# Mutating a nanobody against HlyU

The target is the transcriptional activator HlyU from Polymorphum gilvum, possibly a single domain of it, and the binder is a 120-residue nanobody.

Target sequence: MGKIFGSLFKGDTKGDREPETVEVEYNGYRIVAAPRQANGQWQVAGRIVLETEGTLRQHEFVRADHLSSREDAADFTVRKAKLMIDQQGERIFG

Starting nanobody: QVQLQESGGGLVQPGGSLRLSCAASGSIRFVLLMGWYRQTPGNQRELVATIAFTGRITYADSLKGRFTISRENAENTVYLQMNSLKPEDTAIYYCKYYVLYRGGPTEEYWGQGTQVTVSS

Predicted complex (target, then binder):
């Protein structure tokens, strides 16, 4: 029943003309999985957001990985973002 | 498009209180950060308080203890409770939201401002 993706997806009407995303909170970070369609596949891509003392910091990433379904690419993106957060913490932002 | 409208400003005596509110209208997916800023003539806007999507709150040091930021559970309205007001608090108060759009960049929106005047 894909409810978590459905919830994030149905929070949207129009006003955004971007592709569908999956958004997850993890250890104070917000992960936005936004796979990019390329050559009939979906490229792993996303963004990691953190707030510190009233300031937002964001890191966009794009990987070489491509998957046949958007949902699989989004799941992969979330898993990779969590690993980056676990391994690097705030060093993600430079 | 997101539009922000402040309300609750006005004239108040020193020592008095006001509660400002900021309501957002339009298409909002997720608000990453909500905040209040203030500006006096000839000066830049200065931070008053912010509240993040995590619930973390930040205040300007000089205002801690007198001002309280909060949000409605629906997350489209932010409040600023201002107590023990001083003439130095006279300013135009602006709300600001950082909004996350699906697949797009984070965008910031400012309200039009509400005047707070503390007469001595």

The site spans several strands and loops of the target. It combines a hydrophobic patch (Val32, Val49, Leu56) with acidic residues (Glu23, Glu25, Glu51, Glu53) and two arginines (Arg30, Arg47). All three of the nanobody's binding loops, CDR1 to CDR3, reach it. Numbering is sequential along each chain, with no antibody scheme.

No binding was measured: every structure and outcome here is a computed prediction. Each variant mutates the nanobody and is compared with the baseline, the best design so far.

## 1. Threonine 58 to isoleucine

Thr58 in CDR2 rests against target Glu53 and hydrogen-bonds to the backbone of Gly54. With isoleucine, predicted affinity worsens, and the baseline stays.

The model cannot place this variant reliably. Isoleucine keeps threonine's branched shape but lacks its hydroxyl, so a lost hydrogen bond is a plausible cause.

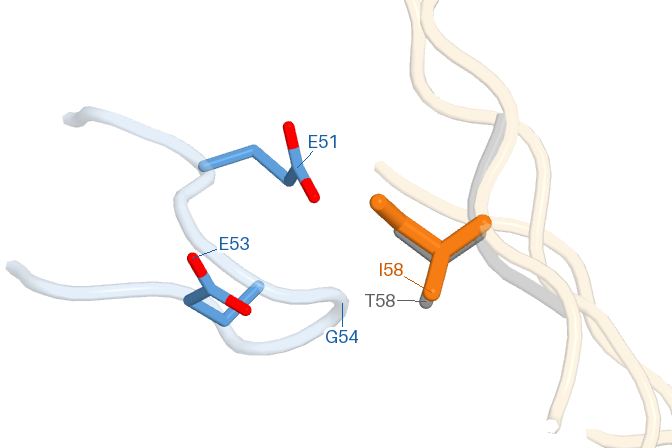
Threonine 58 to isoleucine, with the old side chain gray, the new one orange, and target Glu51, Glu53 and Gly54 blue. These views use one predicted model apiece and draw its polar contacts as dashes; the text goes by what most predictions agree on, which may be fewer bonds.

## 2. Arginine 102 to serine

Arg102 in CDR3 lies against target Asp16 and Glu20. Serine is predicted to be unfavorable and is dropped.

Ser102 touches and hydrogen-bonds to target Glu18 instead. Such a short side chain probably covers this acidic stretch less well.

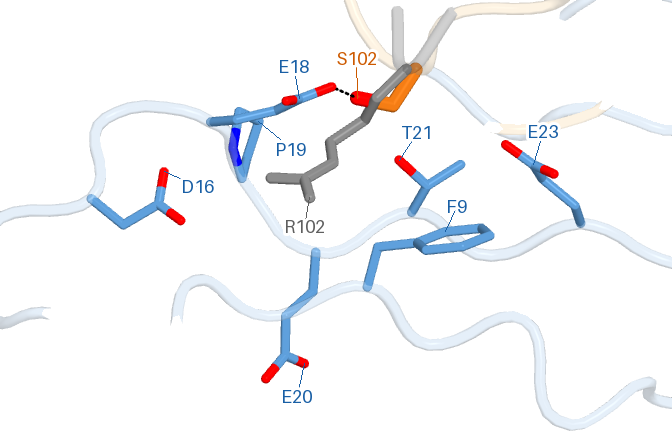
Arginine 102 to serine, with target residues including Asp16, Glu18 and Glu20.

## 3. Tyrosine 101 to asparagine

Tyr101 in CDR3 only grazes target Arg47. After the mutation, predicted affinity roughly holds, and the baseline is unchanged.

Asn101 has no consistent partner on the target, suggesting that the ring contributes little.

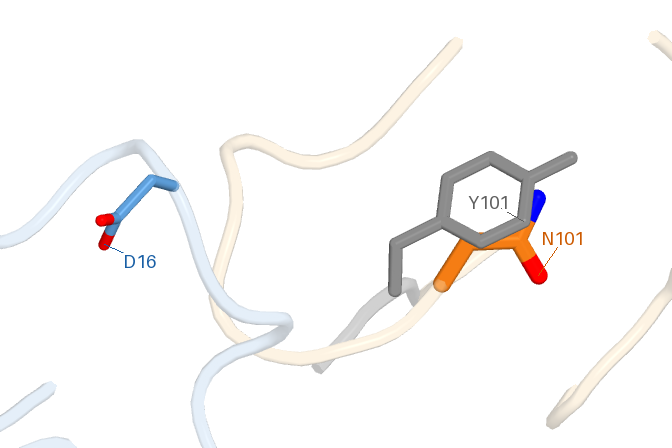
Tyrosine 101 to asparagine, with target Asp16.

## 4. Phenylalanine 30 to leucine, tyrosine 101 to methionine

Phe30 in CDR1 leans on target Arg30, while Tyr101 brushes target Arg47. The pair seems to diminish predicted affinity sharply and is discarded.

No dependable pose emerges. The tolerance of asparagine at 101 casts some suspicion on Leu30, but neither mutation is tested alone.

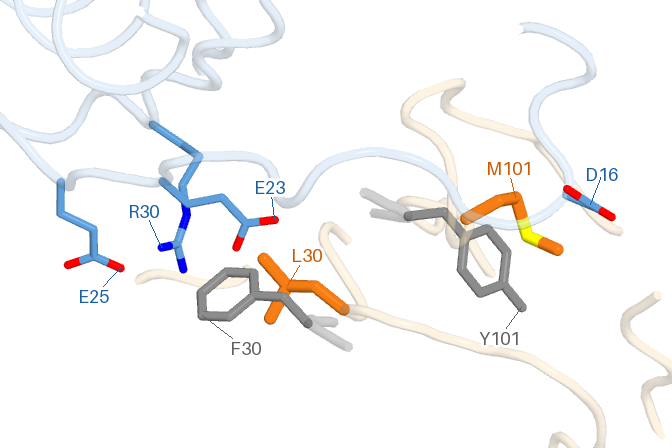
Phenylalanine 30 to leucine and tyrosine 101 to methionine, with target Asp16, Glu23, Glu25 and Arg30.

## 5. Leucine 32 to methionine

Leu32 in CDR1 sits against target Val49 and Leu56. With methionine, the modelled interface is likely worse than that of the baseline, which stays.

The variant's placement is uncertain. Both side chains are hydrophobic, so the patch may favor leucine's branched shape over a longer, more flexible chain.

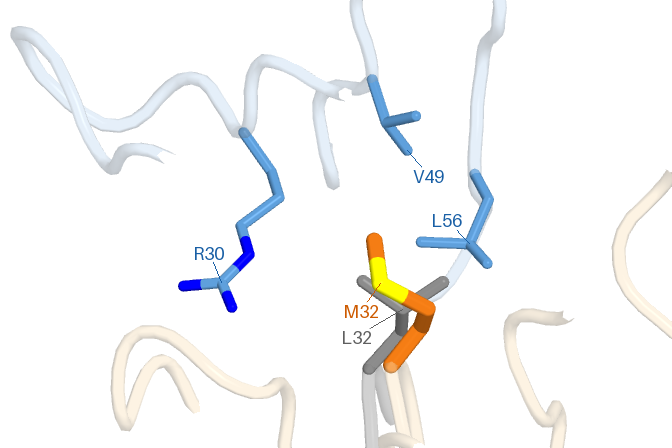
Leucine 32 to methionine, with target Arg30, Val49 and Leu56.

## 6. Tyrosine 98 to histidine

Tyr98 in CDR3 contacts target Leu56. Versus the baseline, the histidine variant is predicted to bind better, and it becomes the new baseline.

His98 keeps the Leu56 contact, and the nanobody's Thr106 now packs against target Gln58. A smaller ring may let the loop settle closer.

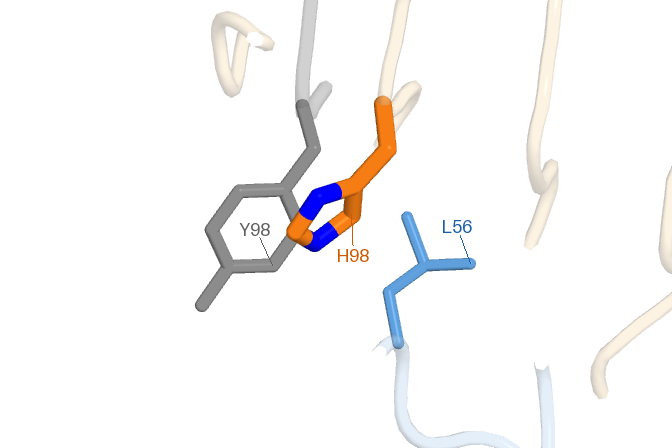
Tyrosine 98 to histidine, with target Leu56.

## 7. Proline 105 to arginine

Pro105 in CDR3 makes only glancing contact with target Arg47. With arginine, predicted affinity improves, and the mutation is carried forward.

Arg105 is just as marginal a contact, but the nanobody shifts. Its Phe53 reaches target Leu56, its His98 hydrogen-bonds to target Gln58, and its Leu100 meets target Glu23. Removing proline's backbone constraint may allow this fit, and positive charge may suit the acidic surface.

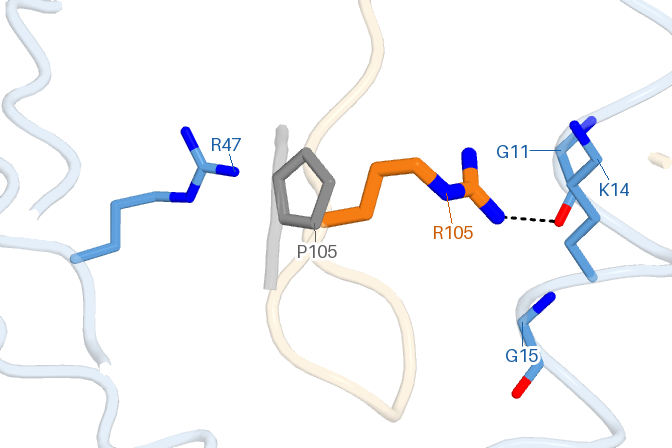
Proline 105 to arginine, with the old binder laid onto the new pose, beside target Gly11, Lys14, Gly15 and Arg47.

## 8. Arginine 56 to tyrosine

Arg56 in CDR2 forms a salt bridge with target Glu51 in the starting design, but in this baseline only skims Glu51 and Glu53. Tyrosine is predicted to be strongly unfavorable and is rejected.

The model finds no convincing pose. Opposite charges attract even without close contact, so a bulky neutral ring may be a poor substitute beside these glutamates.

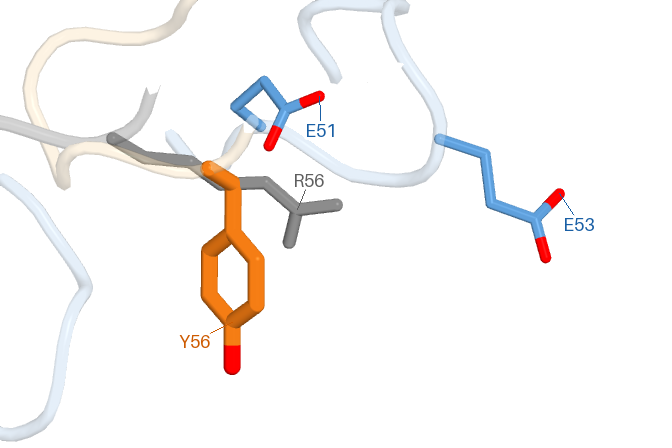
Arginine 56 to tyrosine, with target Glu51 and Glu53.

## 9. Leucine 33 to arginine

Leu33 in CDR1 rests on target Leu56. As a result of the mutation, predicted affinity falls steeply, so leucine stays.

The complex has no reliable arrangement. Although acidic residues lie nearby, arginine probably forces a charge against a hydrophobic side chain, where shedding its water is costly.

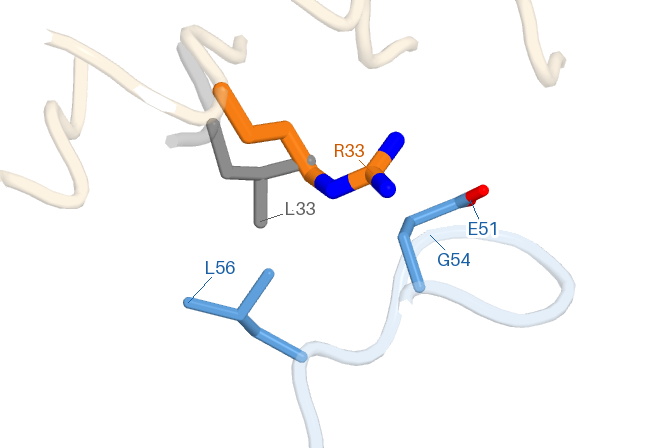
Leucine 33 to arginine, with the variant laid onto the earlier design's pose, beside target Glu51, Gly54 and Leu56.

## 10. Arginine 56 to leucine, tyrosine 109 to tryptophan

Arg56 lightly touches target Glu51 and Glu53, and Tyr109 in CDR3 has no lasting target contact. Together the mutations seem to leave predicted affinity about intact, and neither is kept.

Leu56 of the nanobody grazes target Glu51, while Trp109 finds no steady partner. The pose moves, and the nanobody's Arg102 gains hydrogen bonds to the target backbone at Glu18 and Thr21. A neutral result for a pair can conceal opposing effects.

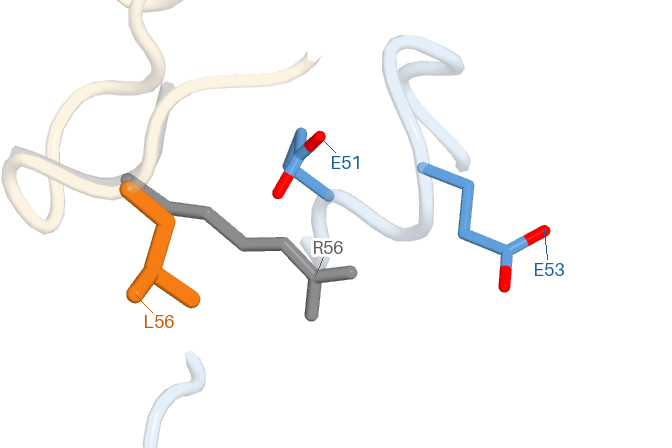
Arginine 56 to leucine, with target Glu51 and Glu53.

## 11. Leucine 32 to valine

Leu32 bridges target Val49 and Leu56. With valine, the modelled interface is likely far worse than that of the baseline, and the variant is dropped.

Val32 keeps only the Leu56 contact. As the pose shifts, the nanobody's Leu33 and Phe53 both lose target Leu56, and Phe53 also loses target Tyr29. Valine appears too short and methionine the wrong shape, suggesting a closely fitted position.

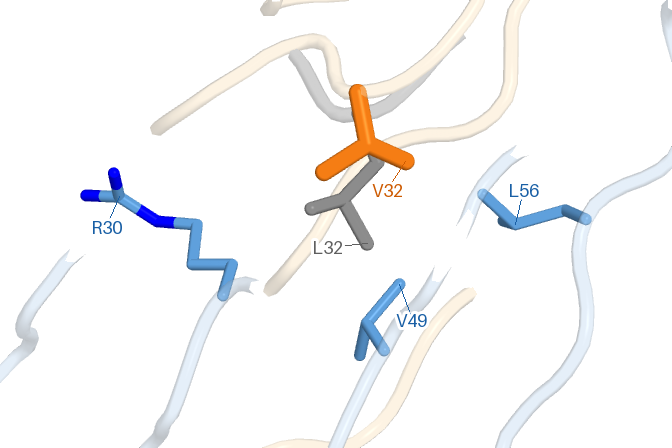
Leucine 32 to valine, with target Arg30, Val49 and Leu56.

## 12. Phenylalanine 53 to methionine

Phe53 in CDR2 packs against target Glu25, Tyr29, Arg30 and Leu56. Versus the baseline, the methionine variant is predicted to bind far worse and is set aside.

In an altered pose, Met53 touches only target Arg30 and Val49. A flexible chain probably cannot replace the broad, rigid face of the ring.

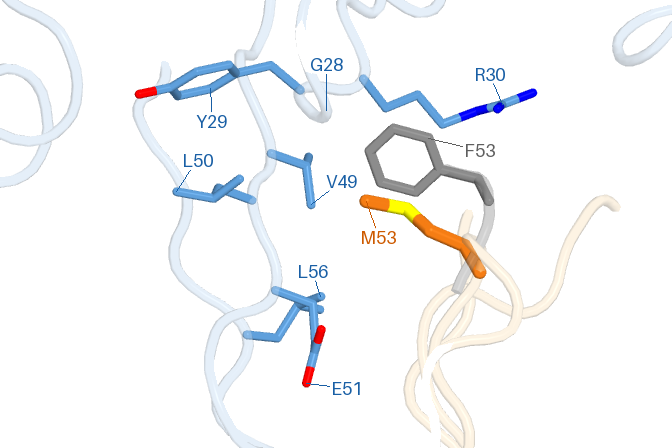
Phenylalanine 53 to methionine, with target residues including Tyr29, Arg30, Val49 and Leu56.

## 13. Arginine 102 to histidine

In this baseline, Arg102 lies against target Glu18. With histidine, predicted affinity is roughly maintained, and arginine stays.

The pose shifts, leaving His102 just brushing target Glu20. Histidine is mostly uncharged at neutral pH, so a full charge seems dispensable. Its greater size may explain why it fares better than serine, though the baselines differ.

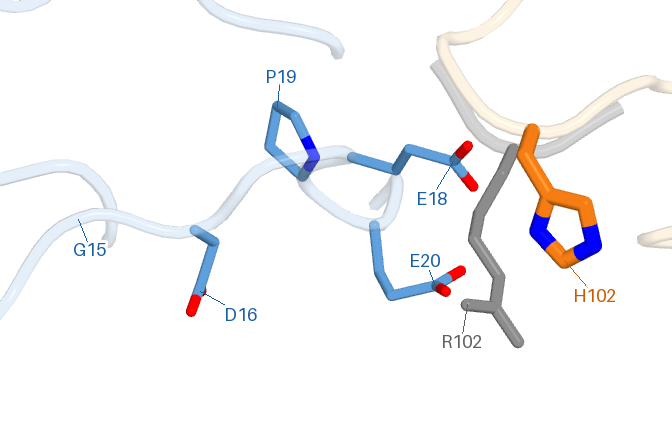
Arginine 102 to histidine, with target residues including Asp16, Glu18 and Glu20.

## 14. Arginine 56 to leucine

Arg56, at the fringe of target Glu51 and Glu53, is now mutated alone. Leucine is predicted to be unfavorable and is not adopted.

The nanobody repositions, with the leucine in faint contact with Glu51. Like tyrosine, it removes a charge that probably suits this spot. Trp109 apparently offsets that cost in variant 10, although it makes no steady contact that would explain how.

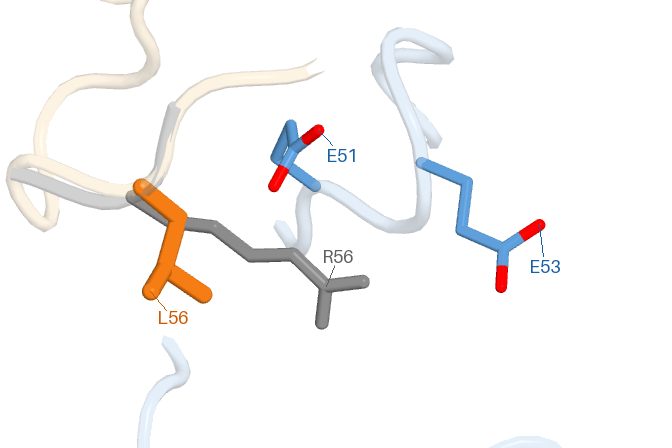
Arginine 56 to leucine as a single mutation, with target Glu51 and Glu53.

## 15. Glycine 26 to arginine

Gly26 in CDR1 has no consistent contact with the target. After the mutation, predicted affinity holds about level, so the baseline stands.

Arg26 forms a salt bridge with target Asp12, and the nanobody's Arg102 adds a backbone hydrogen bond to target Thr21. However, its Phe53 loses target Leu56 and its Leu100 loses target Glu23. The gains and losses may cancel.

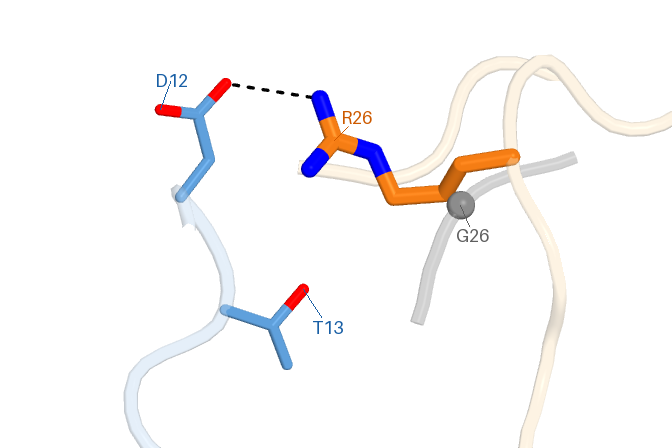
Glycine 26 to arginine, with target Asp12 and Thr13.

## 16. Phenylalanine 30 to serine, glutamate 107 to asparagine

Phe30 rests on target Arg30, and Glu107 in CDR3 has no steady partner. The pair seems to enhance predicted affinity, and both mutations enter the baseline.

Ser30 hydrogen-bonds to target Glu23, while Asn107 still has no regular contact. In a shifted pose, the nanobody's Phe53 gains target Val49, and its Arg105 forms a salt bridge with target Glu18. The new hydrogen bond may help, as may removing a negative charge near an acidic target, but the credit cannot be divided.

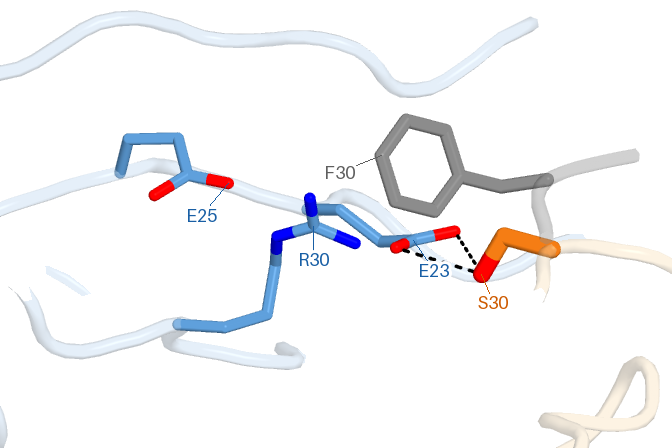
Phenylalanine 30 to serine, with target Glu23, Glu25 and Arg30.

## 17. Tyrosine 101 to leucine

Tyr101 now just brushes target Thr21. With leucine, the modelled interface is likely better than that of the baseline, and the mutation is kept.

Leu101 makes no steady target contact. The nanobody's Arg29 even loses its hydrogen bond to the target's Thr21 backbone and its salt bridge with Glu23, and its Arg102 leaves target Glu20. The contacts do not explain this gain.

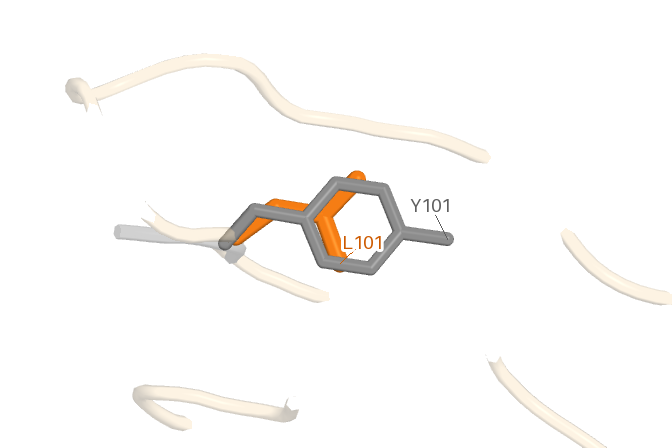
Tyrosine 101 to leucine, with no target residue close enough to be drawn.

## 18. Leucine 33 to serine, phenylalanine 53 to serine

Leu33 contacts target Leu56, while Phe53 now spans target Glu25, Tyr29, Arg30, Val49, Leu50 and Leu56. Versus the baseline, the double variant is predicted to bind far worse and is discarded.

No trustworthy pose remains. Two small polar residues probably leave the hydrophobic patch poorly covered, though the share of each is unknown.

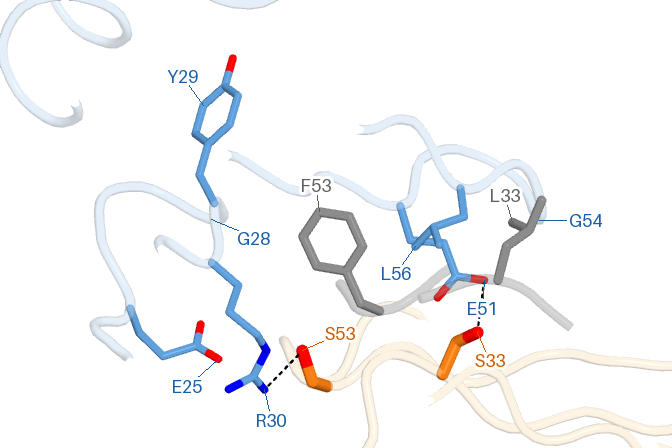
Leucine 33 to serine and phenylalanine 53 to serine, with target residues including Glu25, Tyr29, Arg30 and Leu56.

## 19. Arginine 56 to lysine

In this baseline, Arg56 again forms a salt bridge with target Glu51. With lysine, predicted affinity is about maintained, and arginine is retained.

Lys56 lies against Glu51 and preserves the salt bridge. Set beside tyrosine and leucine, this suggests that positive charge matters more here than arginine's particular shape.

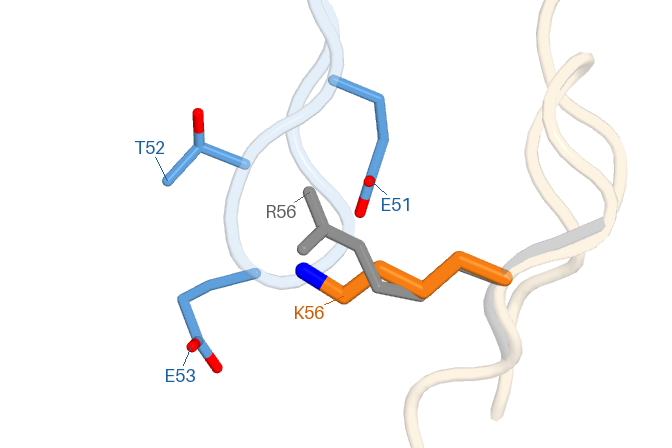
Arginine 56 to lysine, with target Glu51, Thr52 and Glu53.

## The resulting design

Variant 17 is the best overall, with a confidently modelled interface and far better predicted binding than the starting nanobody. It carries phenylalanine 30 to serine, tyrosine 98 to histidine, tyrosine 101 to leucine, proline 105 to arginine and glutamate 107 to asparagine.

Final nanobody: QVQLQESGGGLVQPGGSLRLSCAASGSIRSVLLMGWYRQTPGNQRELVATIAFTGRITYADSLKGRFTISRENAENTVYLQMNSLKPEDTAIYYCKYHVLLRGGRTNEYWGQGTQVTVSS

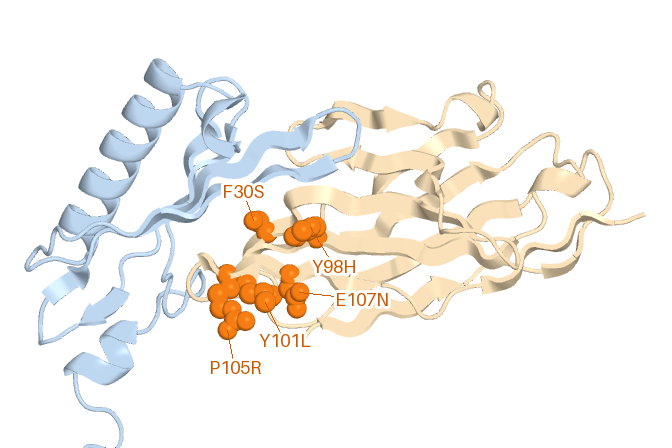
The whole final complex, with the target pale blue, the binder pale orange and the side chains that differ from the start as orange spheres.

## What this target wants from a binder

The predictions favor a closely fitted hydrophobic core around target Val49 and Leu56, with leucines at nanobody positions 32 and 33 and a broad aromatic ring at 53. Histidine is preferred to tyrosine at 98, where it touches target Leu56 and hydrogen-bonds to Gln58.

Around that core, they favor polar partners: a positive charge at 56 for target Glu51, threonine at 58 for the target's Gly54 backbone and, in combination with Asn107, serine at 30 for target Glu23. In CDR3, Leu100 covers target Glu23 and Val32, while Gly104 and Thr106 hydrogen-bond to target Arg47 and Gln58, respectively, though these three positions are untested. Leucine at 101 and arginine at 105 are favored despite little direct contact.

The predictions argue against reshaping Leu32 or Phe53, putting a charge at 33, removing the hydroxyl at 58 or the charge at 56, and shrinking 102 to serine. They also give no advantage to a new peripheral salt bridge when packing in the core is lost along with it.